# Recognizing an exposed surface on a UspA domain-containing protein

The target, a UspA domain-containing protein from Secundilactobacillus, poses a problem of mixed chemistry. Aromatic side chains lie beside an acidic helix on one side and a basic helix on the other, so a binder must cover nonpolar surface while accommodating both kinds of charge. All structures here are computed, and every verdict on binding is a prediction drawn from a modeled interface, not a measurement.

Target sequence: MPEQGNYVVVAMENTKNANRIFKYAIELAEERHKAVYGIYVIDTVQNLPYDEDQWETWIETQEALGTFNMQRHSEMAAEADIRFIWSVMYGDPVRKIARFANLDNVCHLVMGAYGERHLAMDLLGHKVPEILSHVRENVTLVH

Starting design: MKKEKKRKKLRKKLLKFAKRVLDKNRKTDDNEGLIEIFLRFVEKIEGGSPKEAFKAFREFLVELDRSEDEPPI

Predicted starting complex, target first:
Amino acid sequence: MPEQGNYVVVAMENTKNANRIFKYAIELAEERHKAVYGIYVIDTVQNLPYDEDQWETWIETQEALGTFNMQRHSEMAAEADIRFIWSVMYGDPVRKIARFANLDNVCHLVMGAYGERHLAMDLLGHKVPEILSHVRENVTLVH
Amino acid sequence: MKKEKKRKKLRKKLLKFAKRVLDKNRKTDDNEGLIEIFLRFVEKIEGGSPKEAFKAFREFLVELDRSEDEPPI
């Protein structure tokens, strides 16, 4: 059965590997004549500071980092002549990423693969096994 | 007082952000559950201390996130 879907979804990160992950998504979309949909999840369930005086600055910092990366990624997509759209989401990355990857108009998920070697900070790497258990589409893990 | 000003400022900020997150979670139809979650949150922050209001805010964010993945039961 031929695969039907208009989007390669990329789970976007604020890591040094962000550009490399996005490049793989662009290359896959080029090969398949698809667009790229970037999802950037701010984890307000597990990572939101418990201090009522720090939460807003934390959110704003996460949003600023995401916006900076998305502007750079938009330039990369334009250079490759690939349609790129993106959304900021708030919640549990496992739920949000799996939900979007399973949409009918999505044919592939691209995300970082950081296993135990890169379990630092706000990476998705430690959540990868759980995300994979809920995704029904083909997934590319980028090292 | 400074305490009352802090309380009002926090409530305004929490409501502003909560509305933004709610809008991103809206569905094409059947938003009654989301509205109920939001209204409970609004009621909880009207009279609470900053810590109580922030606790209600965190509960709202969790409830809203969980409302997307209703079990098939």

The 73-residue minibinder initially meets the target through its first helix, third helix and C-terminal tail. Each trial applies mutations to the binder and compares the result with the best design so far.

## Trial 1. D69G and P72R

In the binder's tail, Asp69 forms a salt bridge with the target's Arg95, while Pro72 has no steady partner. Predicted affinity after D69G and P72R is improved, and both are carried forward.

The backbone of Gly69 hydrogen-bonds to the target's Arg99, against which the binder's Pro71 now rests. Arg72 only grazes the target's Tyr37 and Phe100. Glycine's flexibility may let the tail settle, although either mutation could be responsible.

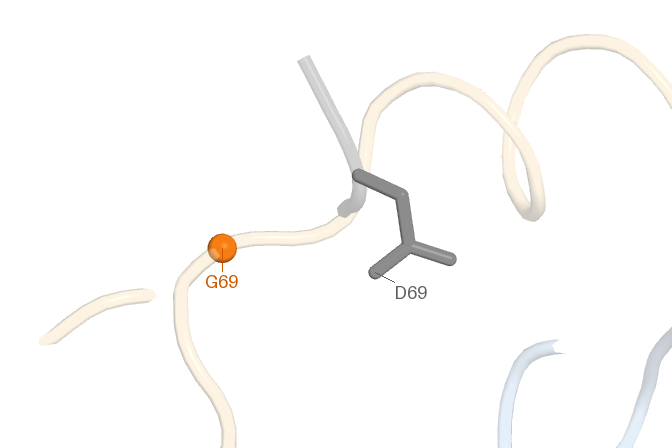
D69G, with the old binder overlaid on the new pose, shows the old side chain in gray and the new residue in orange; target residues, blue in close-ups, are too distant to appear. The close-ups each come from a single predicted structure, whose polar contacts are dashed; a bond that most other predictions lack is treated as absent in the text.

## Trial 2. K13D, F17N, F54L and R72H

The binder's Lys13, Phe17 and Phe54 all touch the target's Trp55. Lys13 also pairs with the target's Glu56, and Arg72 makes only glancing contacts. The computed binding call for these four mutations is a heavy loss, and they are discarded.

No reliable pose emerges. Plausibly, aspartate repels Glu56 while the smaller replacements for phenylalanine uncover Trp55.

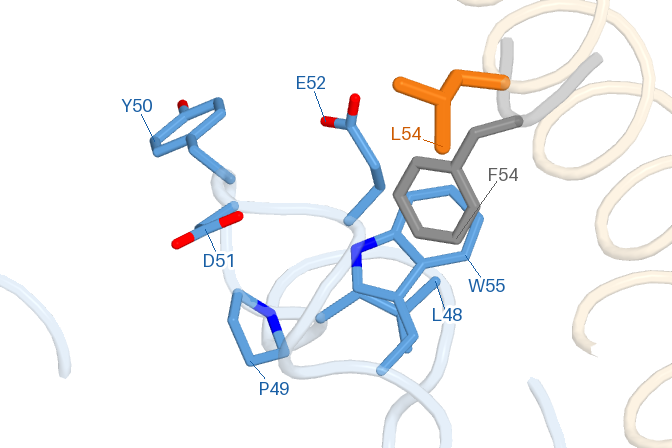
F54L is shown with the target's Leu48 through Glu52 and Trp55.

## Trial 3. K9E, L10I and V21I

On the binder's first helix, Lys9 has no steady partner, Leu10 rests on the target's Glu52 and Val21 on its Tyr90. Once these mutations are introduced, the modeled interaction weakens sharply, so none is kept.

Ile21 still meets Tyr90, but Glu9 and Ile10 find no steady contact. The binder's Lys6 loses a salt bridge and its Lys24 a hydrogen bond. The helix may sit less well, though the cause is not isolated.

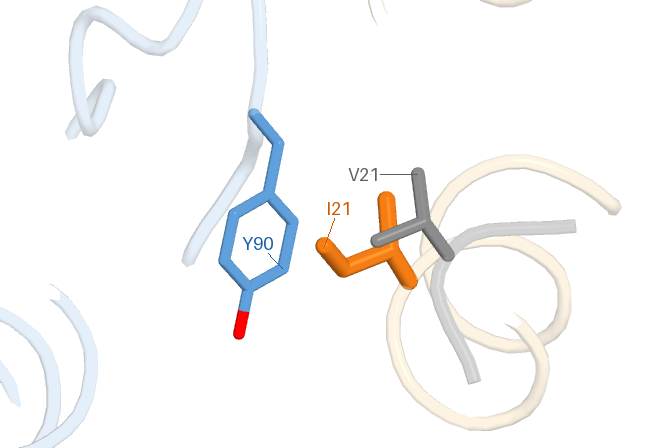
V21I is shown beside the target's Tyr90.

## Trial 4. K6R, F57I and R58H

The binder's Lys6 pairs with the target's Asp53, Phe57 lies against its Trp55, and Arg58 hydrogen-bonds to the backbone of its Leu48 and Pro49. Predicted affinity for the variant goes down, and it is set aside.

Arg6 pairs with the target's Glu52 instead. His58 hydrogen-bonds to the target's Tyr50, which Ile57 merely brushes. These contacts probably fail to replace the aromatic packing and arginine's reach to backbone carbonyls.

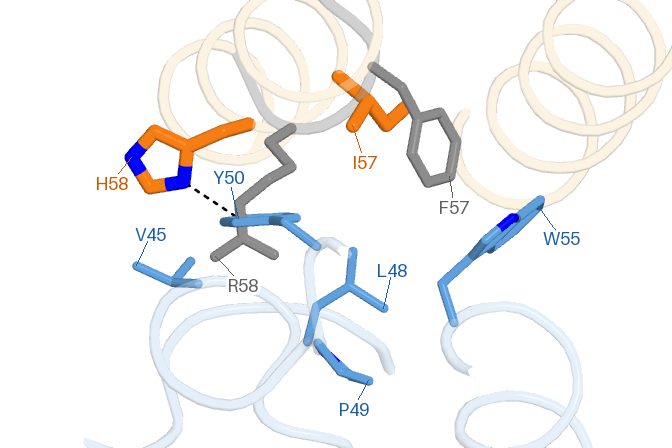
R58H and F57I are shown with the target's Val45, Leu48, Pro49, Tyr50 and Trp55.

## Trial 5. K51R, F57W and I73V

The binder's Lys51 grazes the target's Glu52, and Phe57 touches its Trp55. The terminal Ile73 nestles among the target's Tyr7, Tyr37, Phe100 and Leu103. Judged against the best design so far, the variant's predicted hold is far looser, and it is dropped.

The model cannot place it with confidence. Tryptophan may crowd the interface, or valine may underfill the terminal residue's niche.

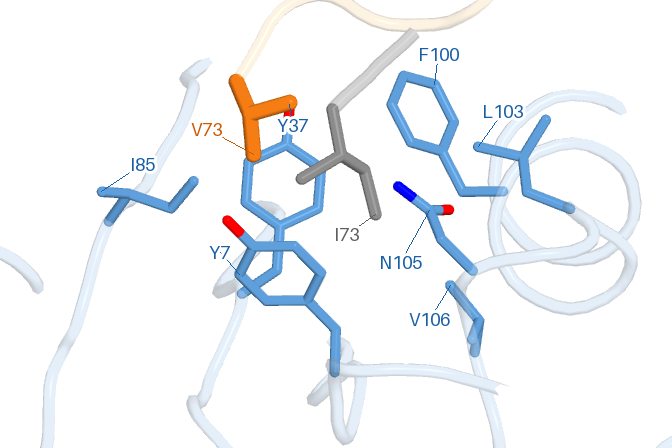
I73V is shown with target residues including Tyr7, Tyr37, Ile85, Phe100 and Leu103.

## Trial 6. V62A and I73T

The binder's Val62 touches the target's Val45, and Ile73 occupies its largely aromatic niche. With V62A and I73T, affinity will probably decrease greatly, so neither is retained.

Ala62 loses contact, and Thr73 moves to the target's His134. Threonine is smaller and more polar than isoleucine, which may explain why it leaves the niche.

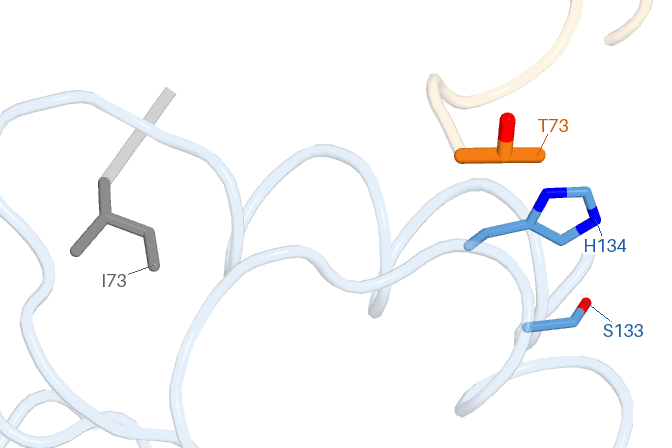
I73T is shown near the target's Ser133 and His134, with the old binder overlaid on the new pose.

## Trial 7. K24V and R58F

The binder's Lys24 hydrogen-bonds to the backbone of the target's Val88 and lies against its Tyr90. Arg58 bonds to the target's Leu48 and Pro49. Expected affinity after K24V and R58F is greatly reduced, and both are abandoned.

There is no dependable pose. Neither new side chain can donate a hydrogen bond, so two anchors are presumably lost together.

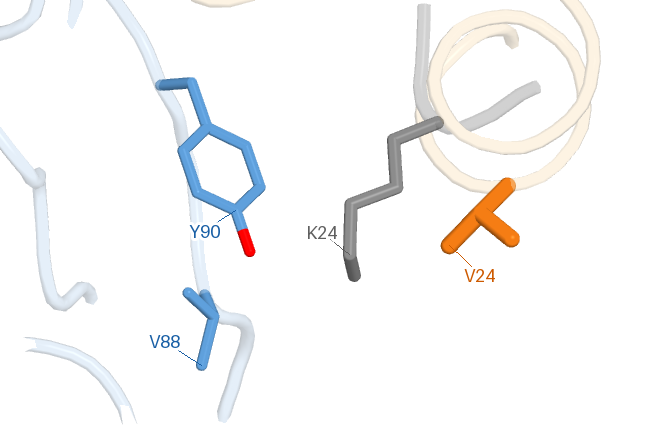
K24V is shown near the target's Val88 and Tyr90, with the variant overlaid on the earlier pose.

## Trial 8. L10V, L14I, K24E and F54D

The binder's Leu10 touches the target's Glu52, Leu14 its Trp55, and Lys24 its Val88 and Tyr90. Phe54 spreads over the target's Leu48, Tyr50, Asp51, Glu52 and Trp55. The predicted binding call is a large loss, and the set is rejected.

Val10 and Ile14 keep their partners, but Glu24 loses the hydrogen bond and Asp54 scarcely reaches Tyr50 and Trp55. A carboxylate seems poorly suited to this aromatic, acidic patch.

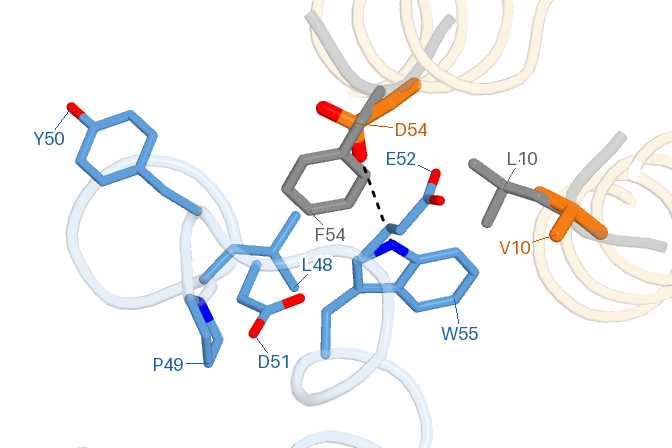
F54D and L10V are shown with the target's Leu48 through Glu52 and Trp55.

## Trial 9. V21I, N25Y and T28I

The binder's Val21 touches the target's Tyr90, while Asn25 and Thr28, farther along the helix, have no steady partners. Once these mutations are introduced, the modeled interaction strengthens, and all three are carried forward.

Ile21 keeps Tyr90. Tyr25 hydrogen-bonds to that residue's backbone and packs against it and the target's Lys96, while Ile28 covers the target's Met89 and Phe100. The added surface likely outweighs contacts lost at binder positions 6, 10 and 17. Since V21I also appeared in trial 3, its own contribution is uncertain.

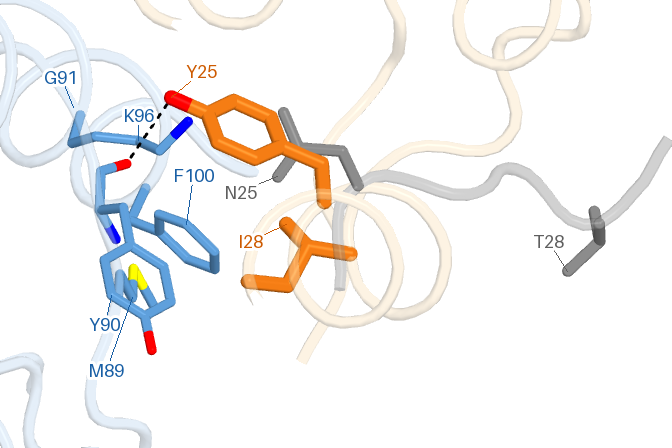
N25Y and T28I are shown with the target's Met89, Tyr90, Gly91, Lys96 and Phe100.

## Trial 10. K51Y and F54L

The binder's Lys51 skims the target's Glu52, and Phe54 covers its Leu48, Tyr50, Glu52 and Trp55. Predicted affinity for the variant goes down steeply, and it is discarded.

Both new residues touch Tyr50, but Leu54 lacks the Leu48 contact, and the binder's Tyr25, Ile28 and Arg58 each lose an interaction. Together with trials 2 and 8, this suggests that position 54 benefits from a broad aromatic ring.

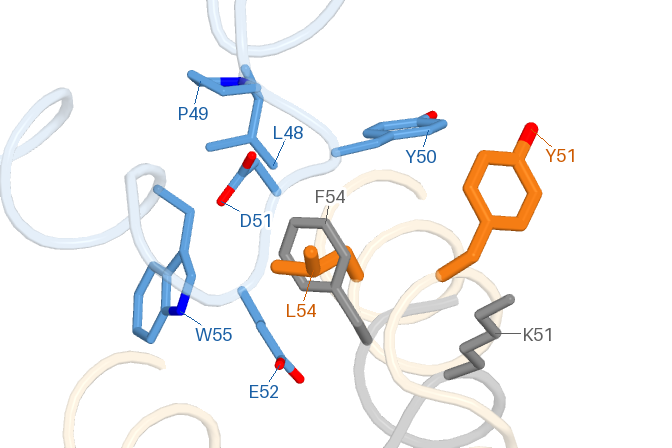
F54L and K51Y are shown with the target's Leu48 through Glu52 and Trp55.

## Trial 11. I21M and P71E

The binder's Ile21 rests on the target's Tyr90, and Pro71 on its Arg99, Phe100 and Leu103. Against the best design so far, the variant's modeled hold is neither clearly firmer nor looser, and it is not adopted.

The pose shifts. Met21 meets the target's Glu63 and Glu71 forms a salt bridge with Arg99, but the binder's Lys13, Leu14 and Phe17 leave the target's Trp55. Gains and losses appear to cancel.

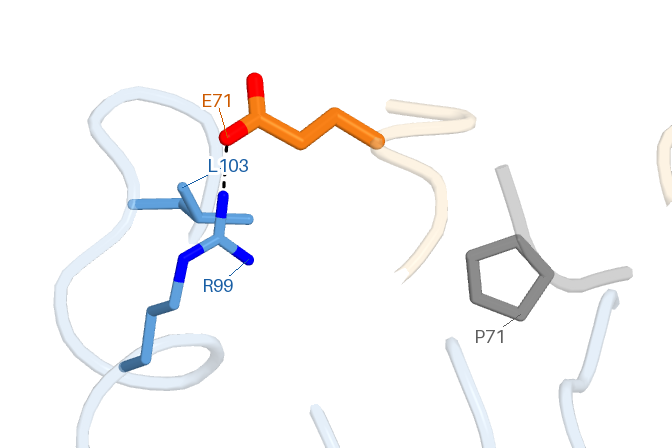
P71E is shown with the target's Arg99 and Leu103, with the old binder overlaid on the new pose.

## Trial 12. F17R, I21V and P71V

The binder's Phe17 touches the target's Trp55, Glu56, Ile59 and Glu60. Ile21 meets the target's Tyr90, and Pro71 its Arg99, Phe100 and Leu103. With these mutations, affinity is expected to decrease sharply, so none survives.

No credible pose is found. Despite the nearby glutamates, arginine may be hard to accommodate against Trp55 and Ile59, though the other changes could contribute.

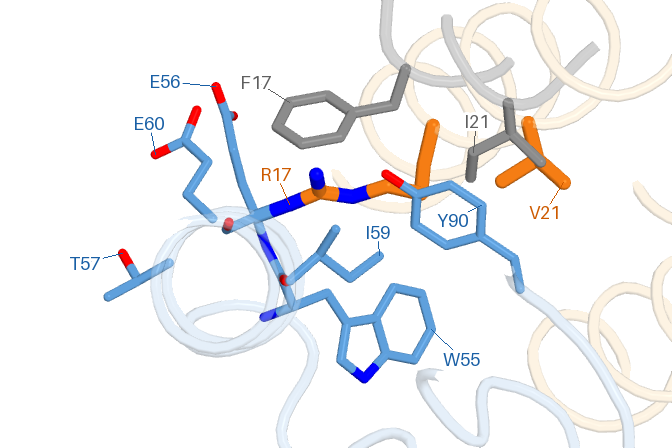
F17R and I21V are shown with target residues including Trp55, Glu56, Ile59, Glu60 and Tyr90.

## Trial 13. F17M, R20N and E70S

The binder's Phe17 lies along the target's acidic helix, Arg20 pairs with its Glu63, and Glu70 grazes its Arg99. Predicted affinity after these mutations is much reduced, and they are dropped.

Met17 keeps only the target's Glu56, Asn20 has no steady partner, and Ser70 still grazes Arg99. The binder's Lys24 takes over Glu63, while its Lys13 and Leu14 leave the target's Trp55. Losing the arginine's salt bridge may let the helix slip.

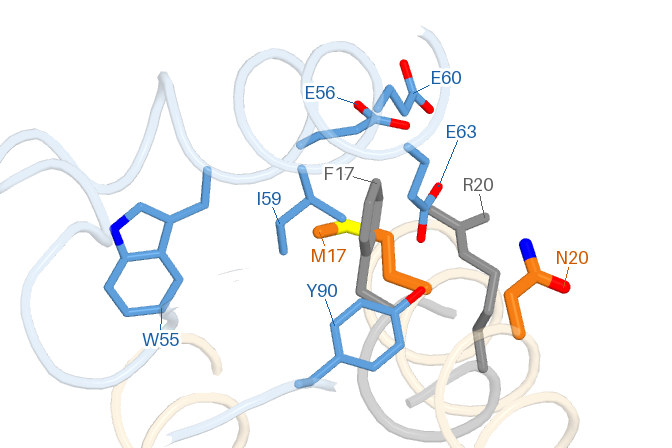
F17M and R20N are shown with the target's Trp55, Glu56, Ile59, Glu60, Glu63 and Tyr90.

## Trial 14. L10I, F17D, R58T and D65N

The binder's Leu10 brushes the target's Trp55, Phe17 lies on its acidic helix, and Arg58 bonds to its Leu48 and Pro49. Asp65 hydrogen-bonds to the target's Asp92 and Arg95. The computed binding call is a severe loss, and the set is discarded.

The pose is too uncertain to read. Asp17 would face the target's Glu56 and Glu60, and Thr58 is probably too short to replace arginine's hydrogen bonds.

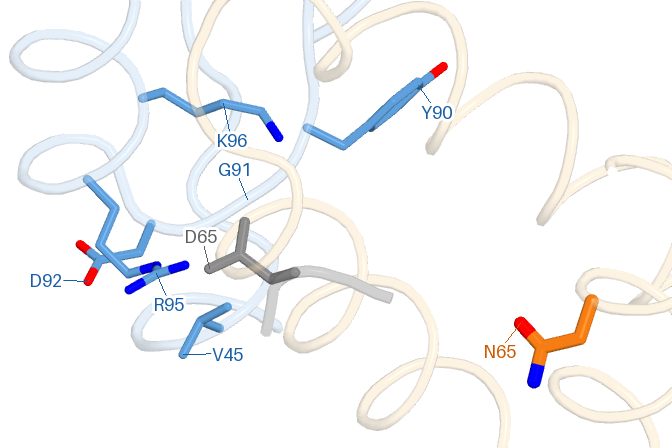
D65N is shown with target residues including Val45, Asp92, Arg95 and Lys96, with the variant overlaid on the earlier pose.

## Trial 15. K9E, F17T, D29S and L34Q

The binder's Phe17 touches the target's Trp55, Glu56, Ile59 and Glu60. Asp29 skims the target's Arg99, while Lys9 and Leu34 have no steady partners. Once these mutations are introduced, the predicted interaction strengthens, and all four are carried forward.

Of the new residues, only Thr17 makes steady contact, with Trp55. The binder's Lys24 trades the target's Val88 for Ser87, and its Glu68 pairs with the target's Lys96. The contacts do not clearly explain the gain, but position 17 evidently need not be aromatic.

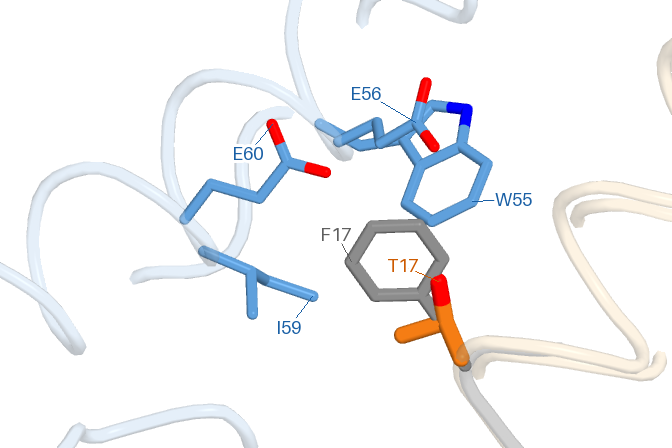
F17T is shown with the target's Trp55, Glu56, Ile59 and Glu60.

## Trial 16. K13L, K24I and R58K

The binder's Lys13 touches the target's Trp55 and pairs with its Glu56. Lys24 hydrogen-bonds to the target's Ser87, and Arg58 to its Leu48 and Pro49. Predicted affinity for the variant goes down, and it is set aside.

Leu13 only brushes Glu56. Ile24 and Lys58 still pack against the target but lose the hydrogen bonds, and the binder's Leu10, Leu14 and Thr17 leave Trp55. Positive charge alone seems insufficient at position 58.

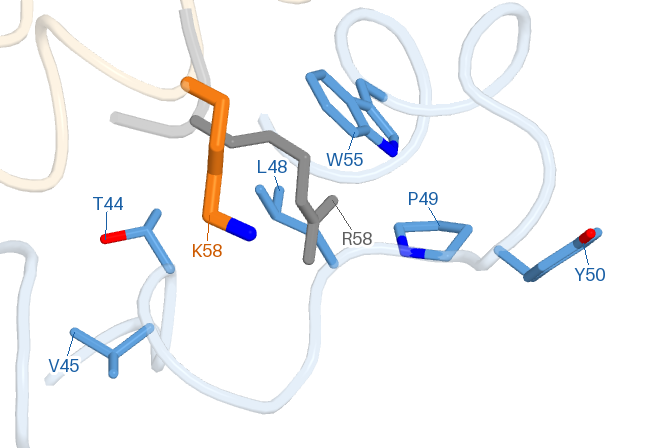
R58K is shown with target residues including Leu48, Pro49, Tyr50 and Trp55.

## Trial 17. L14I and A53Q

The binder's Leu14 rests on the target's Trp55, and Ala53 has no steady partner. Judged against the best design so far, the variant's predicted hold is about the same, and it is not adopted.

Ile14 keeps Trp55 and Gln53 makes no steady contact, though the binder's Phe57 loses the target's Ile59. Either leucine isomer apparently serves at position 14.

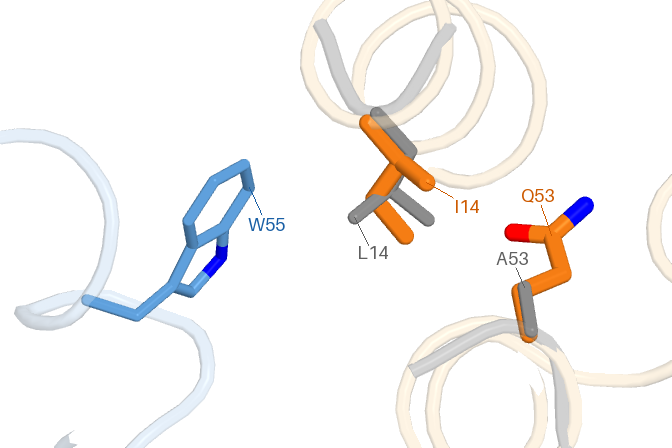
L14I and A53Q are shown with the target's Trp55.

## Trial 18. I28M and R58V

The binder's Ile28 covers the target's Met89 and Phe100, while Arg58 bonds to its Leu48 and Pro49. With I28M and R58V, affinity will probably decrease, so neither is kept.

Met28 preserves both contacts, whereas Val58 only rests on the target's Tyr50. The missing backbone hydrogen bonds are the likelier cause.

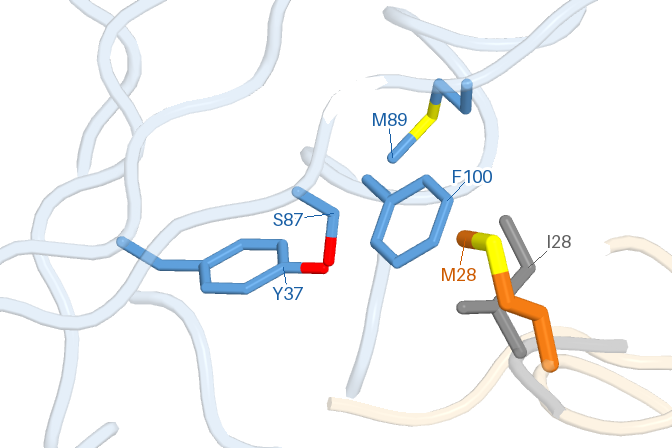
I28M is shown with the target's Tyr37, Ser87, Met89 and Phe100.

## What the target wants from a binder

The best design overall comes from trial 15 and includes the mutations of trials 1 and 9. It is predicted to bind far better than the start, with a confidently modeled interface.

Final design: MKKEKKRKELRKKLLKTAKRILDKYRKISDNEGQIEIFLRFVEKIEGGSPKEAFKAFREFLVELDRSEGEPRI

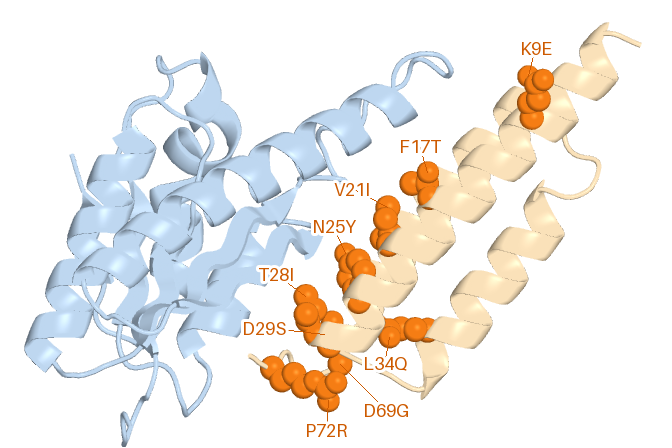
The final complex shows the target in pale blue, the binder in pale orange and side chains that differ from the start as orange spheres.

The predictions favor enclosing the target's Trp55 with the binder's Leu10, Lys13, Leu14, Thr17, Phe54 and Phe57. They also favor extending the first helix's contact over the target's Met89, Tyr90 and Phe100, using aliphatic side chains at 21 and 28 and tyrosine at 25. In the tail, the binder's Gly69 and Pro71 lie against the target's Arg99, and Ile73 fills a hydrophobic niche.

Around this packing, the models favor matched polar groups. The binder's Lys13 and Arg20 meet the target's Glu56 and Glu63, while its Asp65 and Glu68 face the target's Arg95, Lys96 and Arg99. Long hydrogen-bond donors suit binder positions 24 and 58. Every variant replacing Lys24, Phe54, Arg58 or Ile73 is predicted to bind worse, although each also carries other mutations.

The predictions therefore argue against acidic side chains facing the target's acidic patch, smaller residues at binder positions 54 and 73, and trading the hydrogen bonds at 24 and 58 for packing alone.